# Shaping a minibinder against a Pseudomonas LysR regulator

The target was a LysR family transcriptional regulator from Pseudomonas, possibly a single domain of the full protein. Its binding site consisted of a helical surface and neighbouring loops, with a mixture of nonpolar, polar and charged side chains.

Target sequence: MDRFQEMQVFVTVVEAGGFSVAAHRLNISPASATRAVAALEKRIGVPLLLRNTRSMCLSEVGEYFLSDCRHILERLKEADEGAMSVGLCAPP

Starting minibinder, 66 residues: SAKEEAADLAAYQFISMILNGASQAEKVKFVGEFMEEKNLTKEQVLEFLEPDDQKIFLDAYNDYKQ

All structures and effects on binding were computed rather than measured, so they may be mistaken. Each design was made from the best design so far and compared with it. Target residues are labelled as such, and all others belong to the binder.

## 1. E4N and F48Y

E4, in helix 1, touched and hydrogen-bonded to target S20. F48, in helix 3, lay against target S20, P30 and T34, with a backbone hydrogen bond to the last. Together the replacements were expected to enhance affinity, and both were kept.

Y48 preserved the old ring's contacts, while N4 made no lasting contact. The contacts did not explain the gain, and neither replacement could take the credit from this comparison.

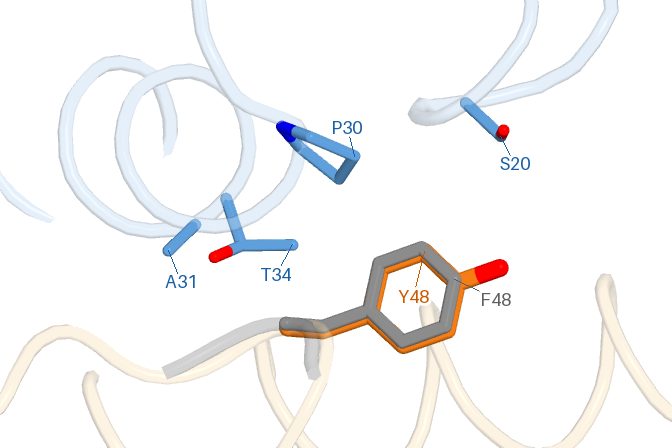
F48Y is shown beside target S20, P30 and T34, with the old side chain gray, the new one orange and target residues blue. In every panel, a dashed line is a polar contact in that particular model; the description keeps to bonds found in a majority of the models.

## 2. K38N

K38, in helix 2, only grazed target T53 and R54. Asparagine was expected to enhance affinity and was carried forward.

N38 itself just brushed target R54. Elsewhere, Q13 gained hydrogen bonds to target N52 and F34 settled against that residue, although Y12 lost contact with target T34. Removing a positive charge near an arginine may have let the target loop sit more comfortably against the binder.

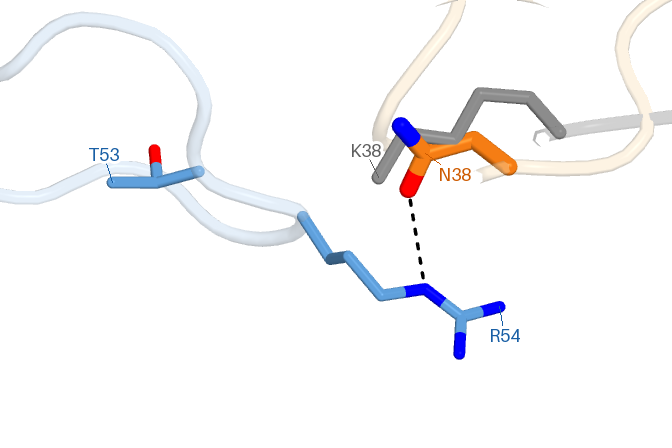
K38N is shown near target T53 and R54.

## 3. Y12M

Y12, in helix 1, nestled among target F19, V37, A38, E41 and L49 and hydrogen-bonded to target E41 and R51. The replacement was expected to reduce affinity, so tyrosine stayed.

Methionine retained much of the nonpolar contact but neither hydrogen bond, and D8 and L9 also lost interactions. This site probably favored tyrosine because its ring covered a hydrophobic patch while its hydroxyl reached the charged rim.

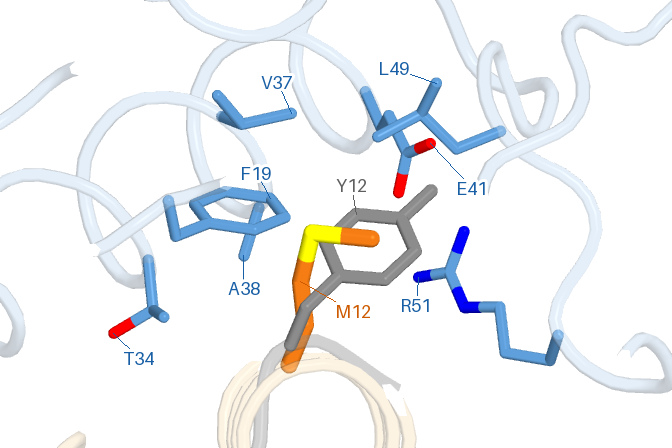
Y12M is shown among target F19, V37, A38, E41, L49 and R51.

## 4. E5Q

E5, early in helix 1, had only fleeting contact with target R54 and S55. Glutamine was expected to leave affinity about unchanged and was not adopted.

Q5 hydrogen-bonded to the backbone of target G17. That bond may have merely offset a lost attraction to target R54, or been worth little in competition with water.

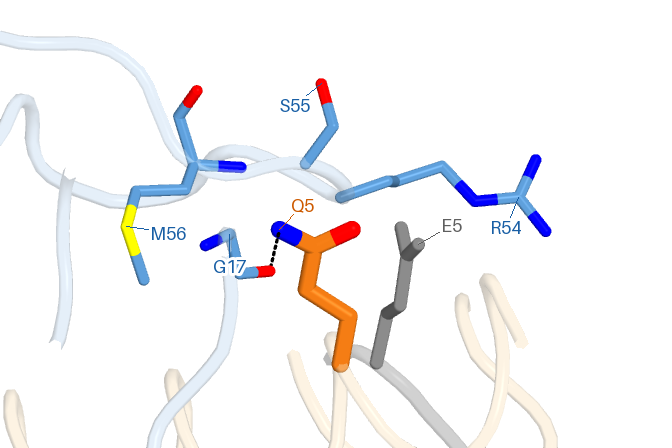
E5Q is shown with target G17, R54, S55 and M56.

## 5. L9T and Y48H

L9, in helix 1, rested on target S55 and M56, while Y48 covered target S20, P30 and T34. A large reduction in affinity was expected, and the pair was dropped.

T9 only skimmed target T53 and R54, and H48 kept just its backbone hydrogen bond. Q13 and F34 let go of target N52, though new hydrogen bonds appeared elsewhere. Smaller, more polar side chains probably weakened the packing at both sites, in unknown proportions.

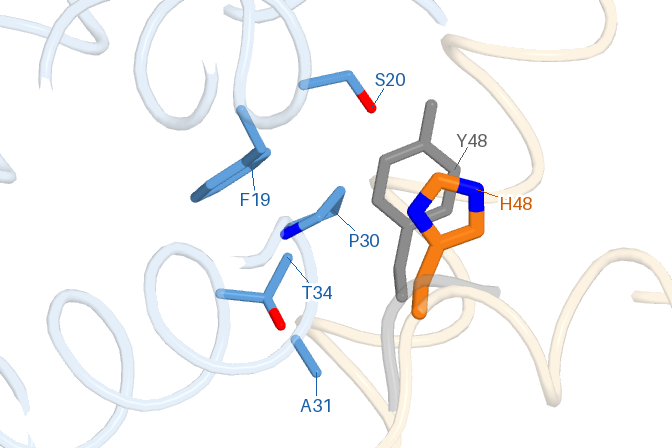
Y48H is shown beside target F19, S20, P30 and T34.

## 6. S16D

S16, in helix 1, hydrogen-bonded to both target E41 and R51. Aspartate was expected to reduce affinity sharply and was discarded.

D16 formed a salt bridge with target R51 but also brought negative charge close to target E41, and Q13 lost a hydrogen bond to target N52. Repulsion plausibly outweighed the new attraction, whereas a neutral hydroxyl could serve both charged neighbours.

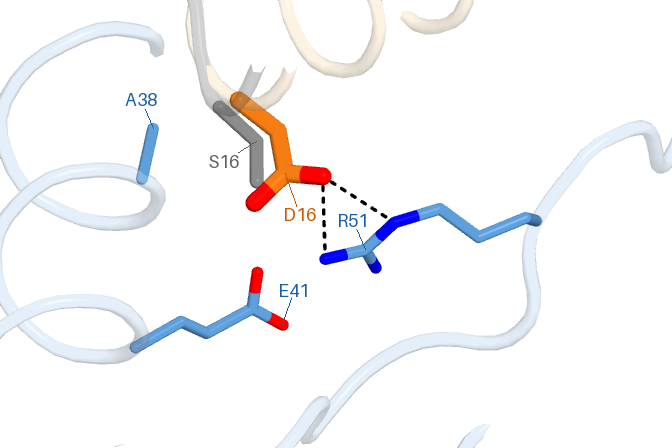
S16D is shown with target A38, E41 and R51.

## 7. S16F

The same serine, with its bonds to target E41 and R51, became phenylalanine. Expected affinity fell greatly, and S16 remained.

The ring lay against target E41 and P47 but could make neither hydrogen bond. Q13 and F34 also lost interactions with target N52. Nonpolar bulk seemed a poor substitute for a small polar group here.

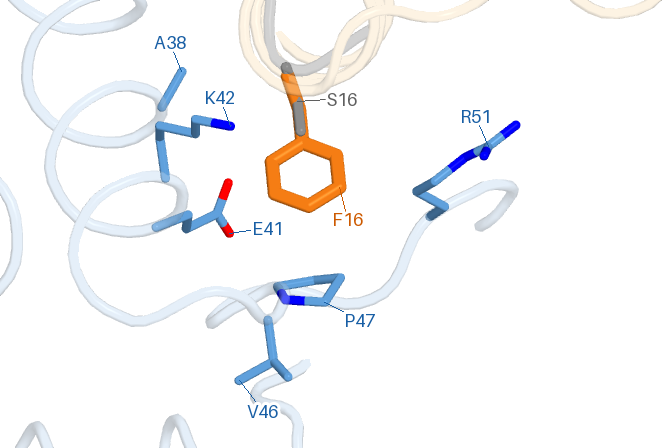
S16F is shown near target E41, P47 and R51.

## 8. E5P

E5, at the fringe of target R54 and S55, became proline. This was expected to reduce affinity and was not kept.

P5 still grazed target R54, and the backbone of L19 gained a hydrogen bond to target K42, so the contacts offered no clear explanation. Since glutamine had been tolerated, proline's rigid ring and missing amide hydrogen may have disturbed helix 1.

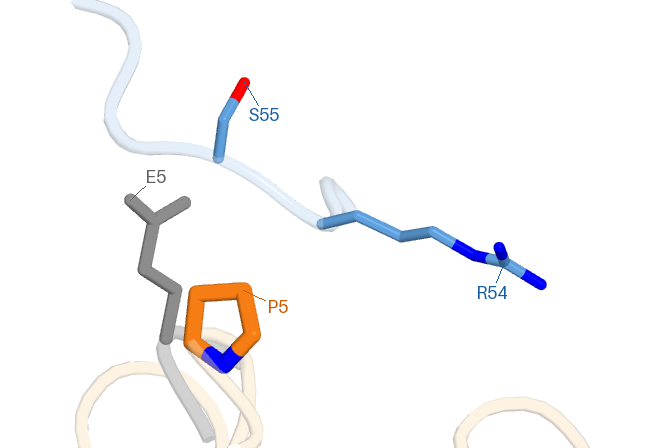
E5P is shown beside target R54 and S55.

## 9. L19W and F34Y

L19, in helix 1, leaned on target A38 and K42, and F34, in helix 2, on target N52. The combination was expected to reduce affinity substantially, so neither replacement was retained.

W19 reached additionally to target R35 and A39, and Y34 added a hydrogen bond to the backbone of target T53, while Q13 lost one to target N52. The mostly richer contacts did not explain the result. Either larger side chain might have strained the fit.

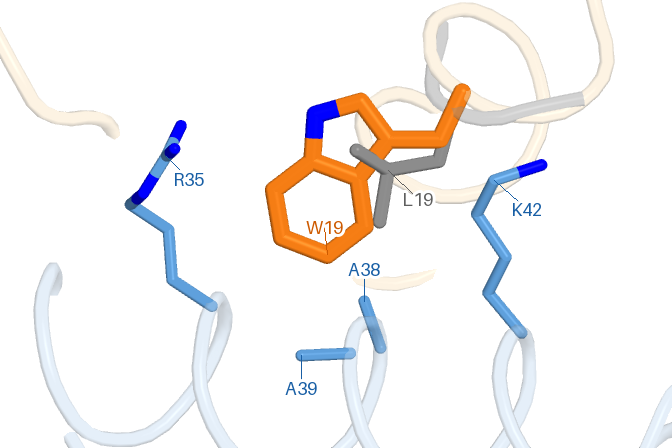
L19W is shown against target R35, A38, A39 and K42.

## 10. D8G

D8, in helix 1, touched target F19 and hydrogen-bonded to its backbone. Glycine was expected to enhance affinity and became part of the best design so far.

G8 made only glancing contact with target F19 and T34, and Q13 lost a hydrogen bond to target N52, so the contacts alone did not account for the gain. Perhaps holding a carboxylate beside a nonpolar ring had cost more than its hydrogen bond returned.

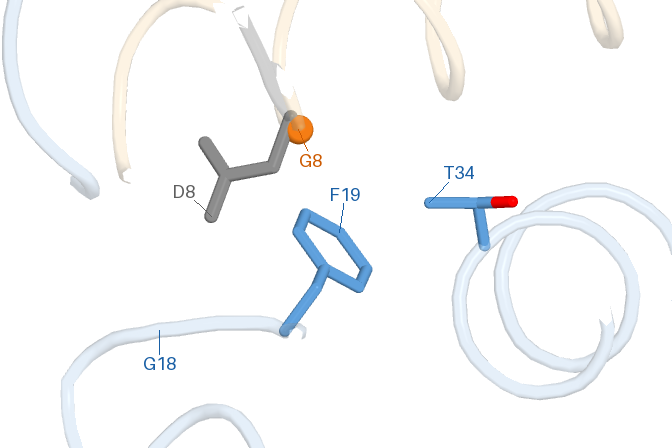
D8G is shown near target G18, F19 and T34.

## 11. A2I and S16K

A2, at the start of helix 1, had no stable target contact, while S16 now hydrogen-bonded to target R51 alone. Reduced affinity was expected, and both replacements were set aside.

I2 also made no stable contact. K16 formed a salt bridge with target E41, but the bond to target R51 vanished, as did the hold of Q13 and F34 on target N52. A long, positive side chain may have unsettled that loop, although its effect was not separated from that of A2I.

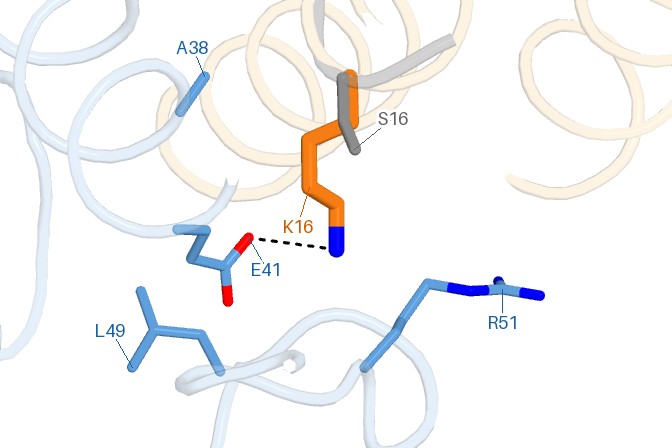
S16K is shown with target A38, E41, L49 and R51.

## 12. S16Y and F34L

S16 bonded to target R51, and F34 rested on the adjacent target N52. This design was expected to reduce affinity and went no further.

Y16 lay against target E41 without the serine's bond, L34 lost steady contact, and Q13 lost its bond to the backbone of target N52. A looser grip on the loop was the likely cause, and either replacement could have contributed.

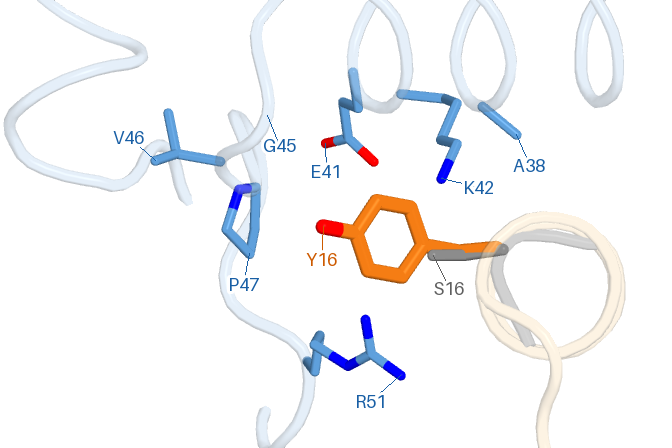
S16Y is shown near target E41, K42, P47 and R51.

## 13. F30Y and D53A

F30, in helix 2, scarcely reached target N52, whereas D53, in helix 4, formed a salt bridge with target R35. The expected effect was a reduction in affinity, so the original residues stayed.

Neither new side chain engaged the target. E37 gained a salt bridge with target R51, but Q13, I15 and S16 all lost interactions. Removing a charge partner of target R35 was a plausible cause, though it was not tested alone.

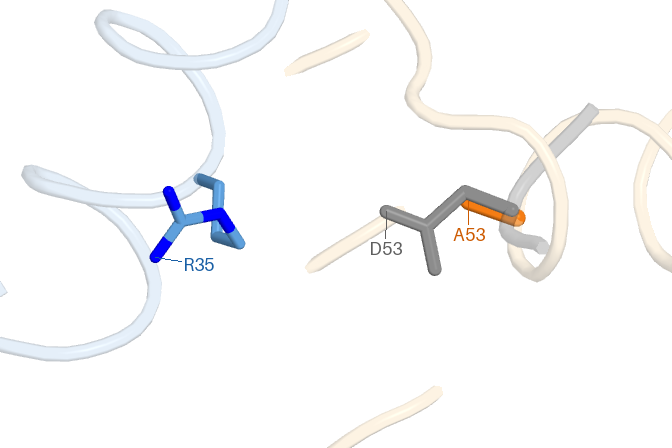
D53A is shown opposite target R35.

## 14. Y48Q and L49M

Y48 now covered target F19 as well as target S20, P30 and T34. The binder's L49, in the following loop, lightly touched target A31. Replacing both was expected to reduce affinity, and the best design so far stood.

Q48 kept the backbone bond and added a hydrogen bond to target S20, but lost the ring's packing. M49 remained as peripheral as leucine, while N20 and F34 lost contacts. The missing ring seemed the likelier cause.

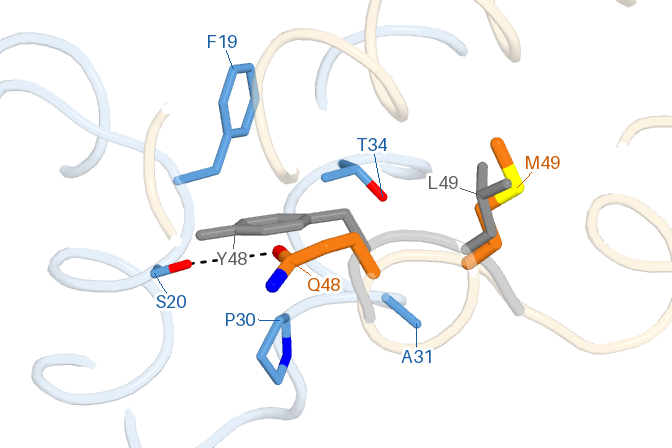
Y48Q and L49M are shown with target F19, S20, P30, A31 and T34.

## 15. N38H and Y48T

N38 brushed target R54, while Y48 spanned target F19, S20, P30 and T34. These replacements were expected to reduce affinity and were not carried forward.

H38 stayed at the margin, near target T53 and R54, and T48 retained only the backbone bond. A11 gained contact with target T34, while L9 lost target M56. Threonine was probably too short to stand in for the ring, though histidine may also have mattered.

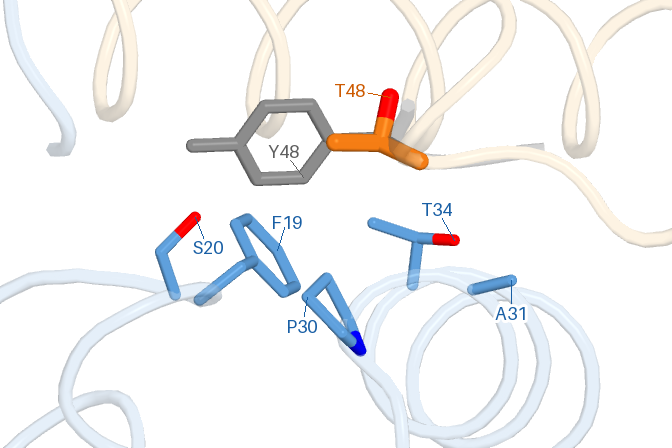
Y48T is shown beside target F19, S20, P30 and T34.

## 16. Y48T and E50H

Y48 covered the patch around target P30. E50, in the nearby loop, lay against target A31, hydrogen-bonded to target S32 and formed a salt bridge with target R35. Affinity was expected to fall steeply, and the pair was rejected.

T48 kept its backbone bond but packed only against target P30, while H50 merely grazed target A31. The loss exceeded that in design 15, suggesting that E50's polar interactions mattered, although the different partner replacements prevented a clean comparison.

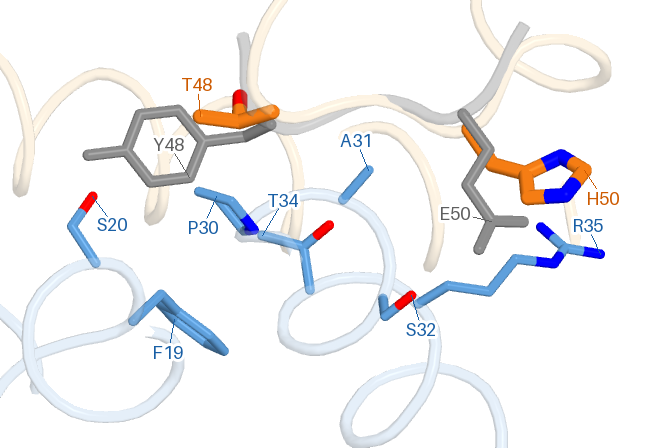
Y48T and E50H are shown with target P30, A31, S32, T34 and R35.

## 17. Y48F

Y48, lying across target F19, S20, P30 and T34, reverted to the starting phenylalanine. Affinity was expected to remain about the same, and tyrosine was retained.

F48 reproduced all of those contacts and the backbone bond, so the hydroxyl appeared dispensable. This hinted that E4N had driven the gain in design 1, though the surrounding sequence had since changed.

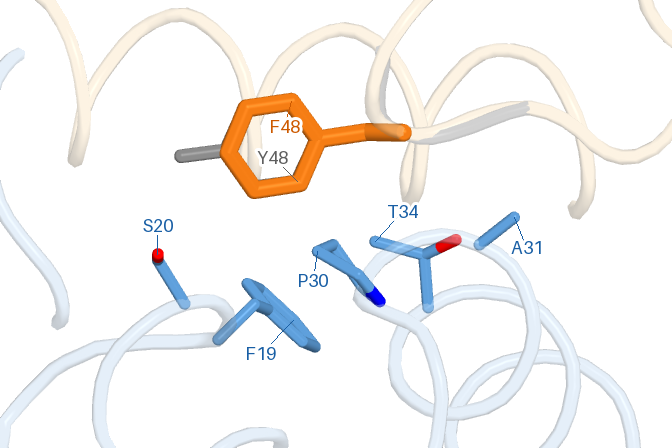
Y48F is shown against target F19, S20, P30 and T34.

## 18. L19I

L19 rested against target A38 and K42. Its isomer isoleucine was expected to reduce affinity, so leucine stayed.

I19 touched the same residues, but hydrogen bonds from S16 to target R51 and from N20 to target K42 disappeared. Branching closer to the backbone may have shifted the helix enough to disturb these neighbours.

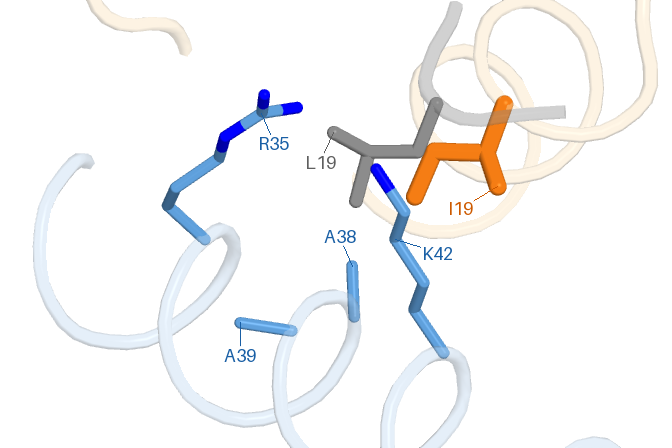
L19I is shown near target R35, A38, A39 and K42.

## 19. Y48S

Y48, with its ring over target F19, S20, P30 and T34, became serine. The replacement was expected to reduce affinity and was not adopted.

S48 kept only the backbone bond to target T34. A11 gained contact with that residue, but F34 lost target N52. As a lone replacement, this gave the clearest sign that the ring's packing mattered.

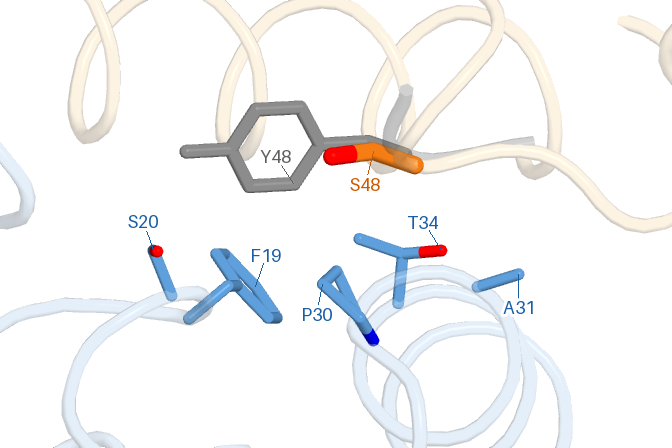
Y48S is shown beside target F19, S20, P30 and T34.

## The resulting binder and the target's preferences

Design 10 was the best overall. It carried E4N, D8G, K38N and F48Y, which together were expected to enhance affinity greatly over the start, and its interface was predicted with confidence.

Final sequence: SAKNEAAGLAAYQFISMILNGASQAEKVKFVGEFMEENNLTKEQVLEYLEPDDQKIFLDAYNDYKQ

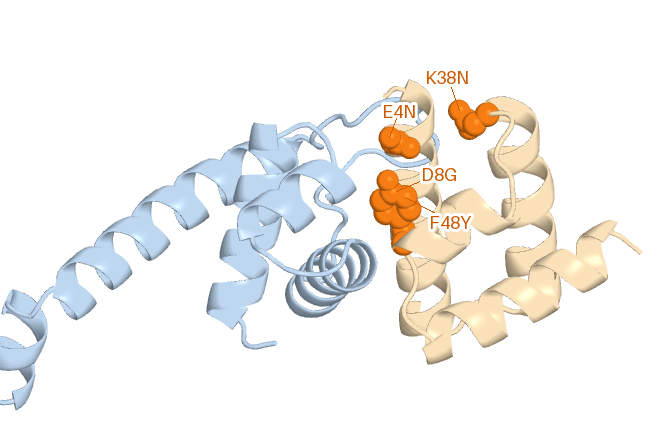
The whole final complex is shown with the target pale blue, the binder pale orange and the side chains that differ from the start as orange spheres.

The predictions favored an interface built on helix 1, with Y12, I15 and L19 gathered around target A38. Position 12 suited tyrosine, whose hydroxyl reached target E41 and R51, position 16 a small, neutral serine, and position 19 leucine. N20 bonded to target K42, while L9, Q13 and F34 held the target loop from R51 to M56. Neither these four residues nor I15 was replaced on its own, so their individual worth remained uncertain.

Beyond helix 1, the predictions favored tyrosine or phenylalanine at position 48, covering target F19, S20, P30 and T34. They also appeared to favor acidic side chains at 50 and 53 facing target R35, on the evidence of paired replacements. Glycine was preferred to aspartate at 8, and asparagine to lysine at 38.

The predictions argued against charge or bulk at 16, small or polar substitutes for the ring at 48, and proline at 5. Added contacts alone were a poor guide, since several designs gained a hydrogen bond or salt bridge yet had lower expected affinity.